The target is a glycolipid transfer protein domain-containing protein from Didymodactylos carnosus, possibly just one domain of it.

Target sequence: MASTEDNNYSLDKVYNTWQVVLREDGTVLLPEFIAAFRELIKFFDHLNIVFSFVSRDLVDKFVLIENLCKSEKYDYYKSVQTMLKYETSISSYDGTIALLRLLRALEFTYKFLQRSFLSETTKSTKTIAYETYKESLYKRHSKAVQWAVWAATNTLPKQQQLKQQLLKGEKEAGTVDKTFPIISNVYSAINNLYTEKDLLELVSL

The site is mostly helical. One stretch, from Ile49 to Lys61, mixes hydrophobic and charged side chains. Another, from His141 to Ala151, runs from a loop into a helix rich in alanine, valine and tryptophan. Arg101, Ala105, Leu137 and Leu205 complete the surface.

The binder is a 115-residue nanobody with binding loops CDR1, CDR2 and CDR3, numbered sequentially rather than by an antibody scheme.

Starting sequence: QVQLQESGGGLVQPGGSLRLSCAASGSLSNFLGMGWYRQPPGKQREWVATITYGGKVPYADSVKGRFAISRDNAKNTVYLQMNDLKPEDTAVYYCNALSLFSESWGQGTQVTVSS

Backbone model:
């Protein structure tokens, strides 16, 4: 796989990487998911210093799963399905927990970005972010963390600037309209797999 | 996962002072902030103080004016200075990293305020 020299967010890269994660037969490819999410989370590296902390918090989860995918046990980590089956069978949940945390982060990330792109002029980006946070991660956080997140949302750029940043690297008009349904479908597929195995609450945070 | 280790607890008389430390295995700049909680005997863990992005430092009403939280990023350490200690401050004190996607708690340090 060719190394990318560009550490910048690109919608085209997000589109191209996300469309290969979920196969038609329902298989969710795990290394491809990690690579795709790494491209998406680059968006937050450029918002402000607090949002770069979001991507830093996720790096350990990406690295953990990437190491498993490169280990002698790599065959068990080709898909989410095979990982969940394997780790359940040995009662060792390192990849399962890391992916659960990534799934929770993904729920916030894609919903915030999609809602910000689609929203009319009736809501600010900080309102959209905090409402999305309340629907997702909020319940898992102490009041101290909830307050810190609220403070961070006050530093978000205005809606028009955020929309322009989201479209950076777009090669064809309408790419964003194709991209978020793809991400949503991947999210739902993983969420369903965790639901089926009663794993959504494996760890509180 | 960051690992957190509290220290500095002990036995102290009412009106006394203690300084708790929380050493982190990773950089404190990777977090939104740090907090101190305590669990009094037979009670639920309760919030004490938080130091967050931008340096704001909210305190629980019961400790305001007596306790001061601070941090030293170079040492990856957060401190809780506790003055004018009262018997009701007796608890196991825990530090907590304000993390979005994982749990980060220390093991706790016992503070006992007794004559």

Each trial makes a mutation in the best design so far, called the reference. All structures and outcomes here are computed, and would need experiments to confirm them.

## Trial 1: S99R

Binder Ser99, in CDR3, only grazes the target's Asp57, His141, Val145 and Leu205. With arginine in its place the design ranks higher, and becomes the reference. Arg99 forms a salt bridge with target Asp60, and a positive charge probably suits the acidic patch made by Asp57 and Asp60.

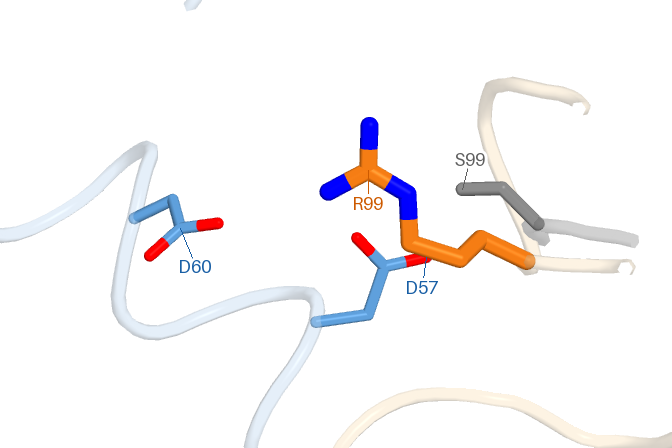
S99R near target Asp57 and Asp60, with the old side chain gray, the new one orange and target residues blue. Only one of the repeated predictions is pictured each time, with dashes for its possible hydrogen bonds; the text follows the consensus of the predictions, so the two can differ.

## Trial 2: S29A

This mutation removes the hydroxyl from CDR1's Ser29, which rests against target Arg56. Predicted affinity is about the same, so serine stays. Alanine makes only faint contact with target Phe53 and Arg56, suggesting that the serine's contact contributes little.

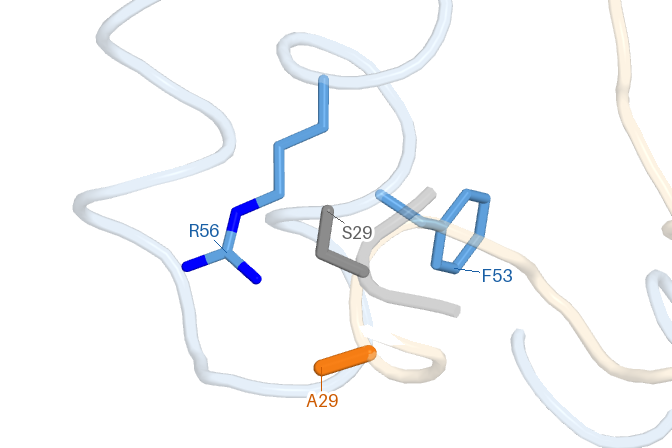
S29A beside target Phe53 and Arg56.

## Trial 3: F101Q

Binder Phe101, in CDR3, sits among the target's Leu58, Lys61, Arg101, Ala105, Leu137 and Leu205, with a backbone hydrogen bond to Asp57. Glutamine here leaves the ranking essentially unchanged and is not adopted. It keeps the backbone bond and adds hydrogen bonds to target Asp57 and the backbone of target Arg101. These polar interactions may offset the lost aromatic packing.

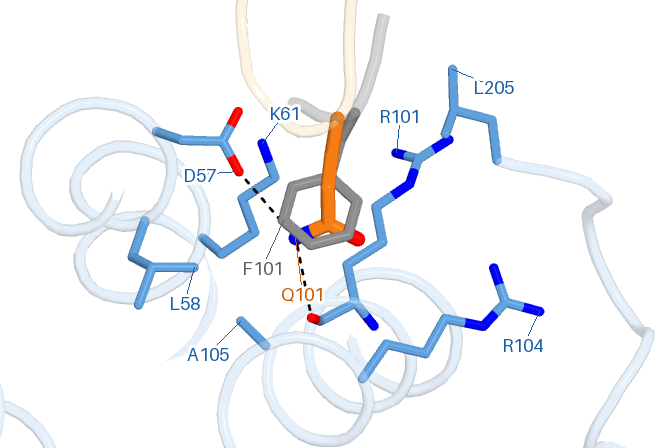
F101Q among target Asp57, Leu58, Lys61, Arg101 and Ala105.

## Trial 4: L32K

Lysine replaces CDR1's Leu32, which contacts target Ala148. The result is a predicted loss, and leucine is retained. Lys32 finds no stable partner on the target, so the likely cost is giving up a hydrophobic contact while bringing a charge toward a nonpolar surface.

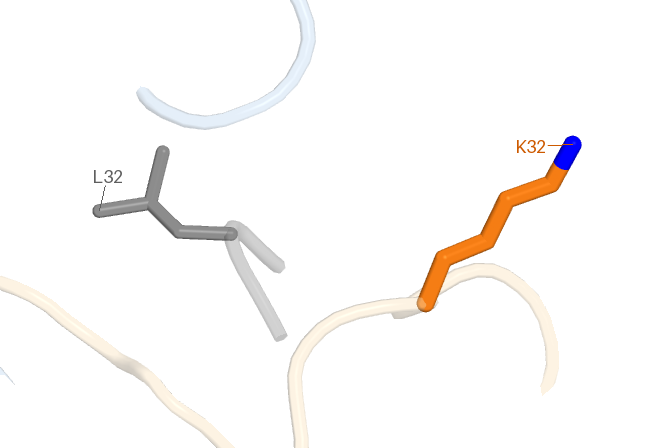
L32K with the old binder overlaid on the new pose, and no target residue near enough to draw.

## Trial 5: K56Y

In CDR2, Lys56 lies against target Trp150. When it becomes tyrosine, predicted affinity rises, and K56Y joins S99R in the reference. Tyr56 meets the target's Trp147 and Ala151. An aromatic ring plausibly fits this hydrophobic helix face better than a flexible, charged chain.

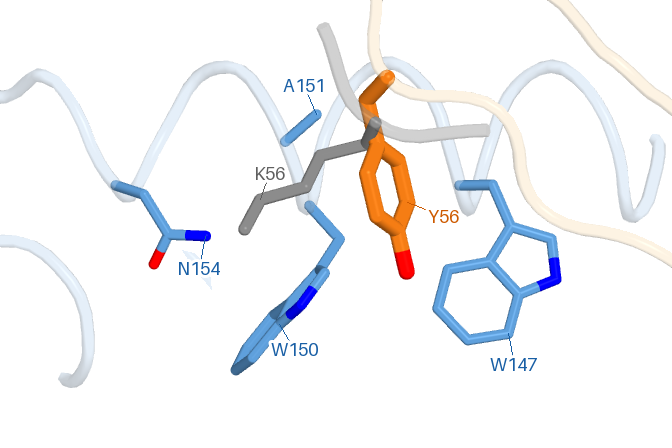
K56Y with target Trp147, Trp150, Ala151 and Asn154.

## Trial 6: Y53F

Tyr53 of CDR2 touches target Ile49 and Phe53, and this mutation takes away its hydroxyl. The design ranks about level with the reference, which stands. Phenylalanine keeps both contacts and also reaches target Val50, so the hydroxyl appears dispensable and the extra contact of little value.

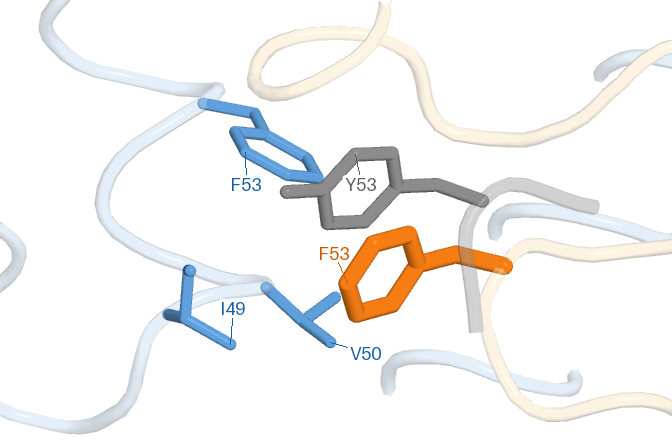
Y53F against target Ile49, Val50 and Phe53.

## Trial 7: F101D

Aspartate replaces binder Phe101, whose ring lies against the target's Leu58, Arg101, Ala105, Leu137 and Leu205 while its backbone bonds to Asp57. The predicted loss is large, and phenylalanine stays. Asp101 forms a salt bridge with target Lys61 but sits close to the negative charge of target Asp57. Since neutral glutamine is tolerated, charge repulsion and the missing backbone bond are likelier causes than loss of the ring alone.

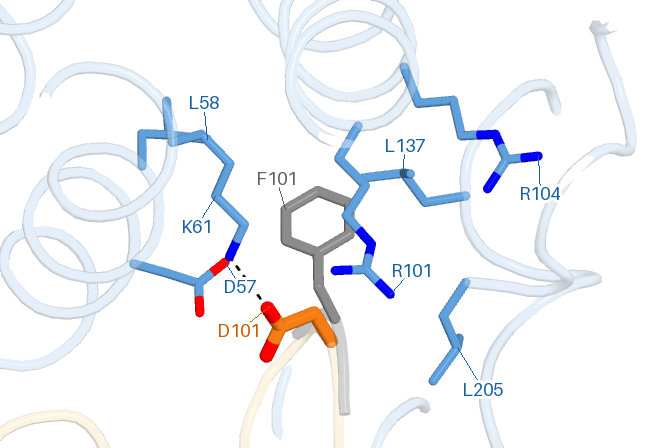
F101D among target Asp57, Leu58, Lys61, Arg101 and Leu137.

## Trial 8: T52A

CDR2's Thr52, which spans target Ala148 and Ala151, is shortened to alanine. This design is expected to be a weaker binder and is set aside. Ala52 reaches only Ala148, and binder Glu103 also shifts off target Ser142 and Val145. Threonine's bulk probably helps fill the space over the target's small alanines.

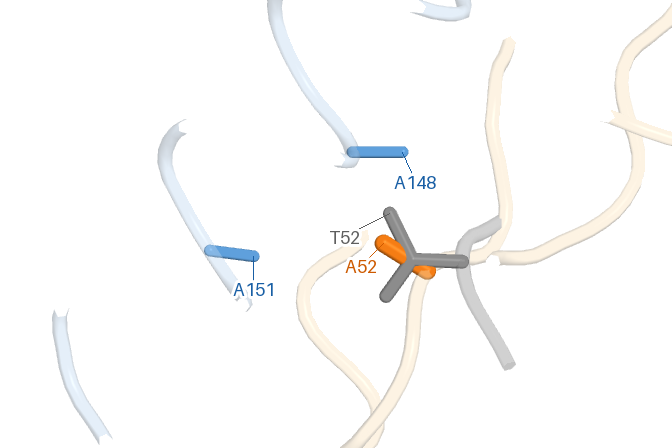
T52A facing target Ala148 and Ala151.

## Trial 9: Y53T

Binder Tyr53, still against target Ile49 and Phe53, becomes the smaller threonine. There is no clear predicted gain or loss, and the reference keeps tyrosine. Thr53 holds on to target Phe53 but not Ile49, which suggests that this position does not need a ring.

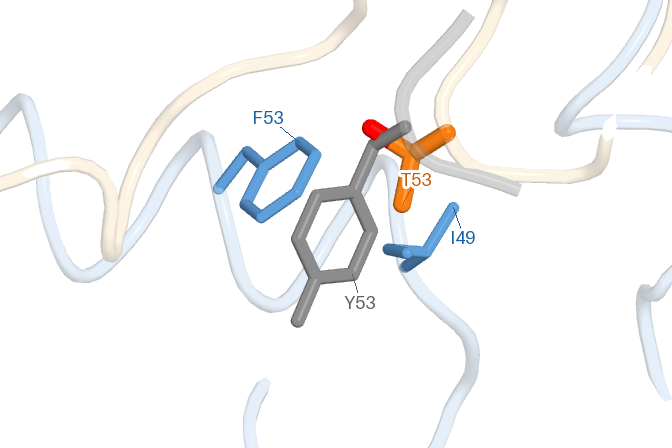
Y53T beside target Ile49 and Phe53.

## Trial 10: L100N

Leu100 in CDR3 contacts target Val54 and makes a backbone hydrogen bond to target His141. Asparagine, similar in size but polar, ranks lower and is dropped. It preserves both interactions and adds contact and a backbone bond with target Asp57, while binder Tyr53 loses target Ile49. The cost of shielding an amide from water beside a valine may outweigh the added bond.

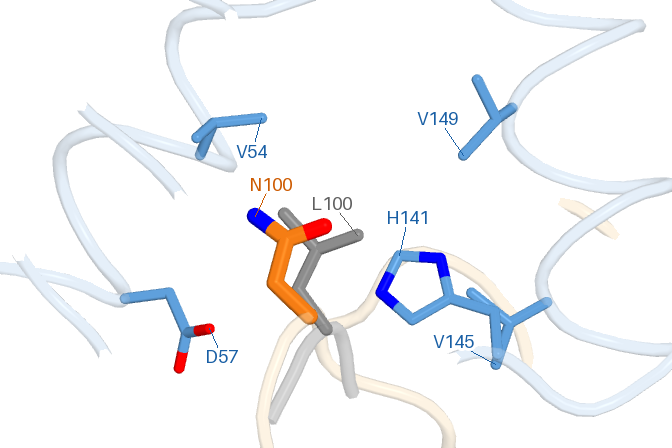
L100N with target Val54, Asp57, His141, Val145 and Val149.

## Trial 11: E103T

Threonine replaces CDR3's Glu103, which hydrogen-bonds to target Ser142 and leans on Val145. Predicted affinity holds roughly steady, leaving the reference as it is. Thr103 gives up both interactions and only brushes target Leu205, so neither seems essential.

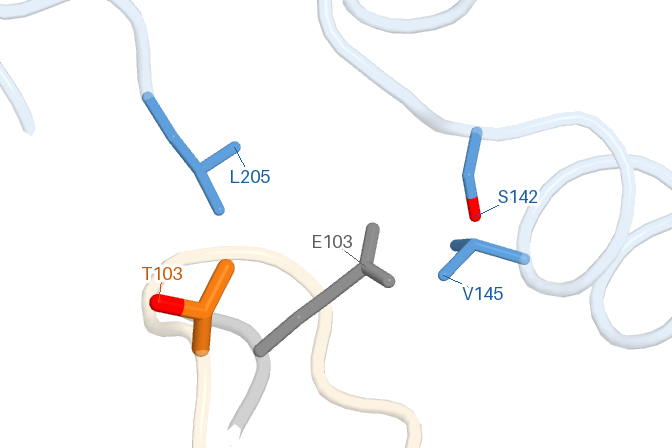
E103T near target Ser142, Val145 and Leu205.

## Trial 12: T50S

Thr50 in CDR2 sits against target Ala144, and serine keeps its hydroxyl while removing its methyl group. Predicted affinity falls, so threonine remains. Ser50 hardly reaches Ala144, and binder Glu103 loses its hold on target Ser142 and Val145. The methyl probably supports a close fit to this helix.

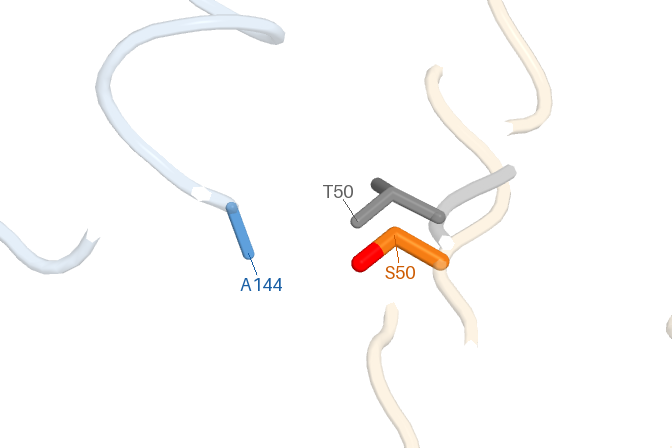
T50S next to target Ala144.

## Trial 13: L98I

CDR3's Leu98, in contact with target Ala144 and Val145, changes to its isomer isoleucine. The mutation brings a predicted gain and is carried forward with S99R/K56Y. Ile98 touches the same residues, so the contacts do not explain the result. Branching nearer the backbone might steady the loop.

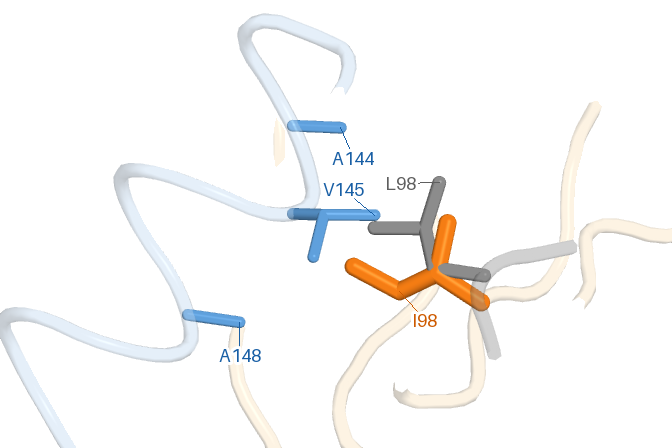
L98I against target Ala144, Val145 and Ala148.

## Trial 14: L100I

In this reference, binder Leu100 meets the target's Val54, Asp57 and His141, with backbone hydrogen bonds to Asp57 and His141. The isoleucine variant is expected to be a stronger binder and becomes the reference. Ile100 keeps the same neighbours and the bond to His141, but not the bond to Asp57. Taken with L100N, this suggests that hydrophobic character and shape matter more here than that bond.

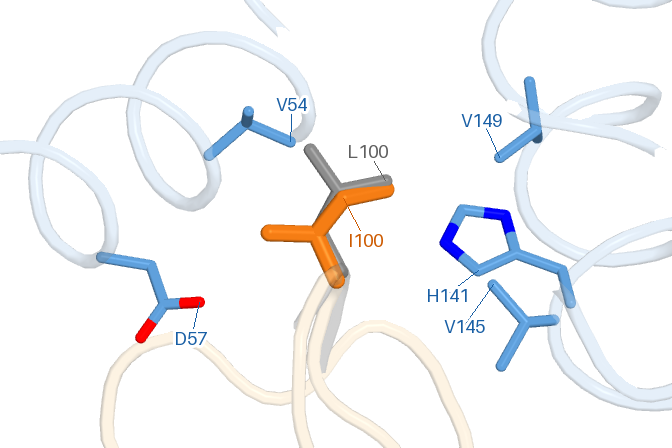
L100I with target Val54, Asp57, His141, Val145 and Val149.

## Trial 15: N30Q

Asn30 of CDR1 lies against target Phe53 and Arg56, and glutamine lengthens it by one carbon. The design ranks lower and is not kept. Gln30 only skims those residues, and binder Tyr53 and Ile100 lose packing against target Val50 and His141, respectively. The longer chain may fit poorly and nudge the other loops.

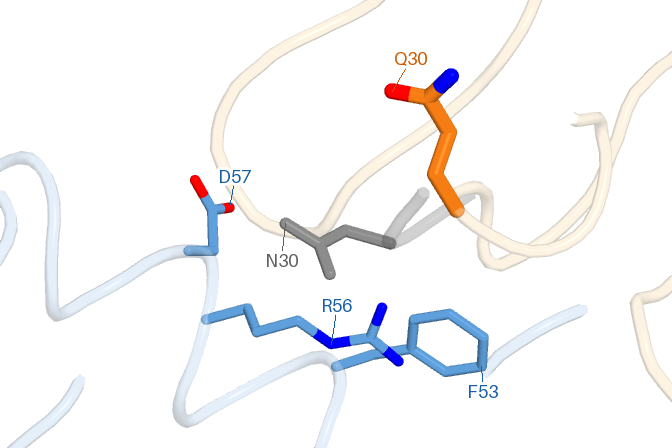
N30Q near target Phe53, Arg56 and Asp57.

## Trial 16: T50V

Valine swaps the hydroxyl of binder Thr50, beside target Ala144, for a methyl group. A predicted loss follows, and threonine stays. Val50 keeps Ala144 and adds target Trp147, but binder Tyr53, Ile100 and Phe101 lose some packing. As serine also ranks lower, the position seems to need both threonine's hydroxyl and its branched shape.

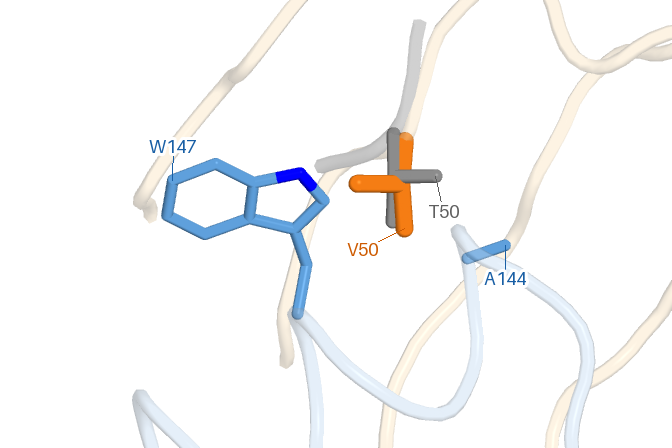
T50V with target Ala144 and Trp147.

## Trial 17: R99Q

Binder Arg99 now makes only glancing contact with target Asp57 and Val145, without a steady salt bridge to Asp60. On mutation to glutamine, predicted affinity falls sharply, and arginine is retained. Gln99 settles against target Asp57, while binder Asn30 loses target Phe53. These changes hardly explain so large a drop, which may reflect lost longer-range attraction to the acidic patch.

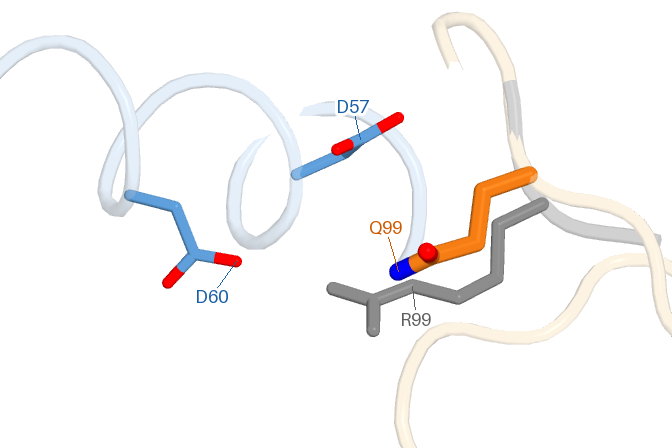
R99Q near target Asp57 and Asp60.

## Trial 18: N30G

Glycine removes the side chain of binder Asn30, which rests on target Phe53 and Arg56. The ranking is much the same, and the reference is unchanged. Gly30 has little contact with either, but binder Ser29 gains a hydrogen bond to Arg56 and binder Leu32 reaches target Phe53. These neighbours may compensate, making a missing side chain easier to accommodate than a longer one.

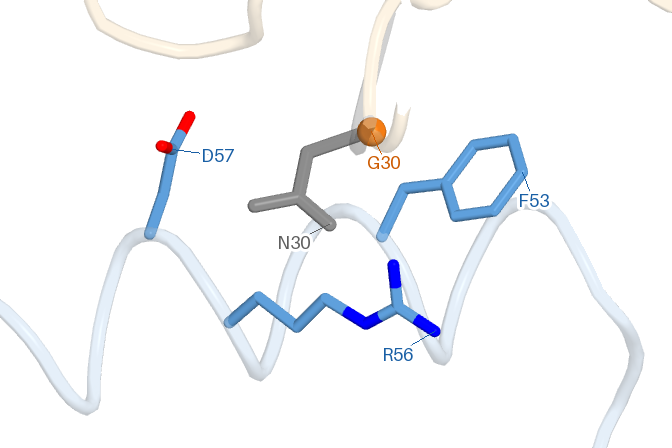
N30G beside target Phe53, Arg56 and Asp57.

## The resulting design

The best design is that of trial 14, K56Y/L98I/S99R/L100I. It ranks far higher than the starting nanobody, and its interface is predicted with confidence.

Final sequence: QVQLQESGGGLVQPGGSLRLSCAASGSLSNFLGMGWYRQPPGKQREWVATITYGGYVPYADSVKGRFAISRDNAKNTVYLQMNDLKPEDTAVYYCNAIRIFSESWGQGTQVTVSS

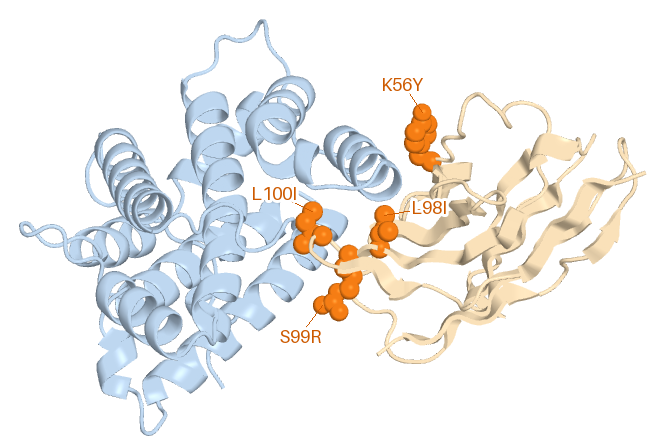
The whole complex, with the target pale blue, the binder pale orange and the K56Y/L98I/S99R/L100I side chains as orange spheres.

## What the predictions favor

In CDR3, the predictions favor arginine at 99, near the target's Asp57 and Asp60, flanked by isoleucines: Ile98 against target Ala144 and Val145, and Ile100 against Val54 and His141. Binder position 101 accepts either phenylalanine's packing or glutamine's hydrogen bonds.

Along the target helix from Ala144 to Ala151, they favor threonines at binder positions 50 and 52, tyrosine at 56, and leucine over lysine at 32. Binder Tyr37, Trp47 and Pro58 also contact this region but are untested. Positions 29, 53 and 103 tolerate the substitutions tried, and 30 accepts asparagine or glycine.

The largest predicted losses come from changing charge near target Asp57, so aspartate at binder position 101 and removal of the positive charge at 99 are the main things to avoid. The predictions also disfavor polar asparagine at 100, the longer glutamine at 30, alanine at 52, and serine or valine at 50.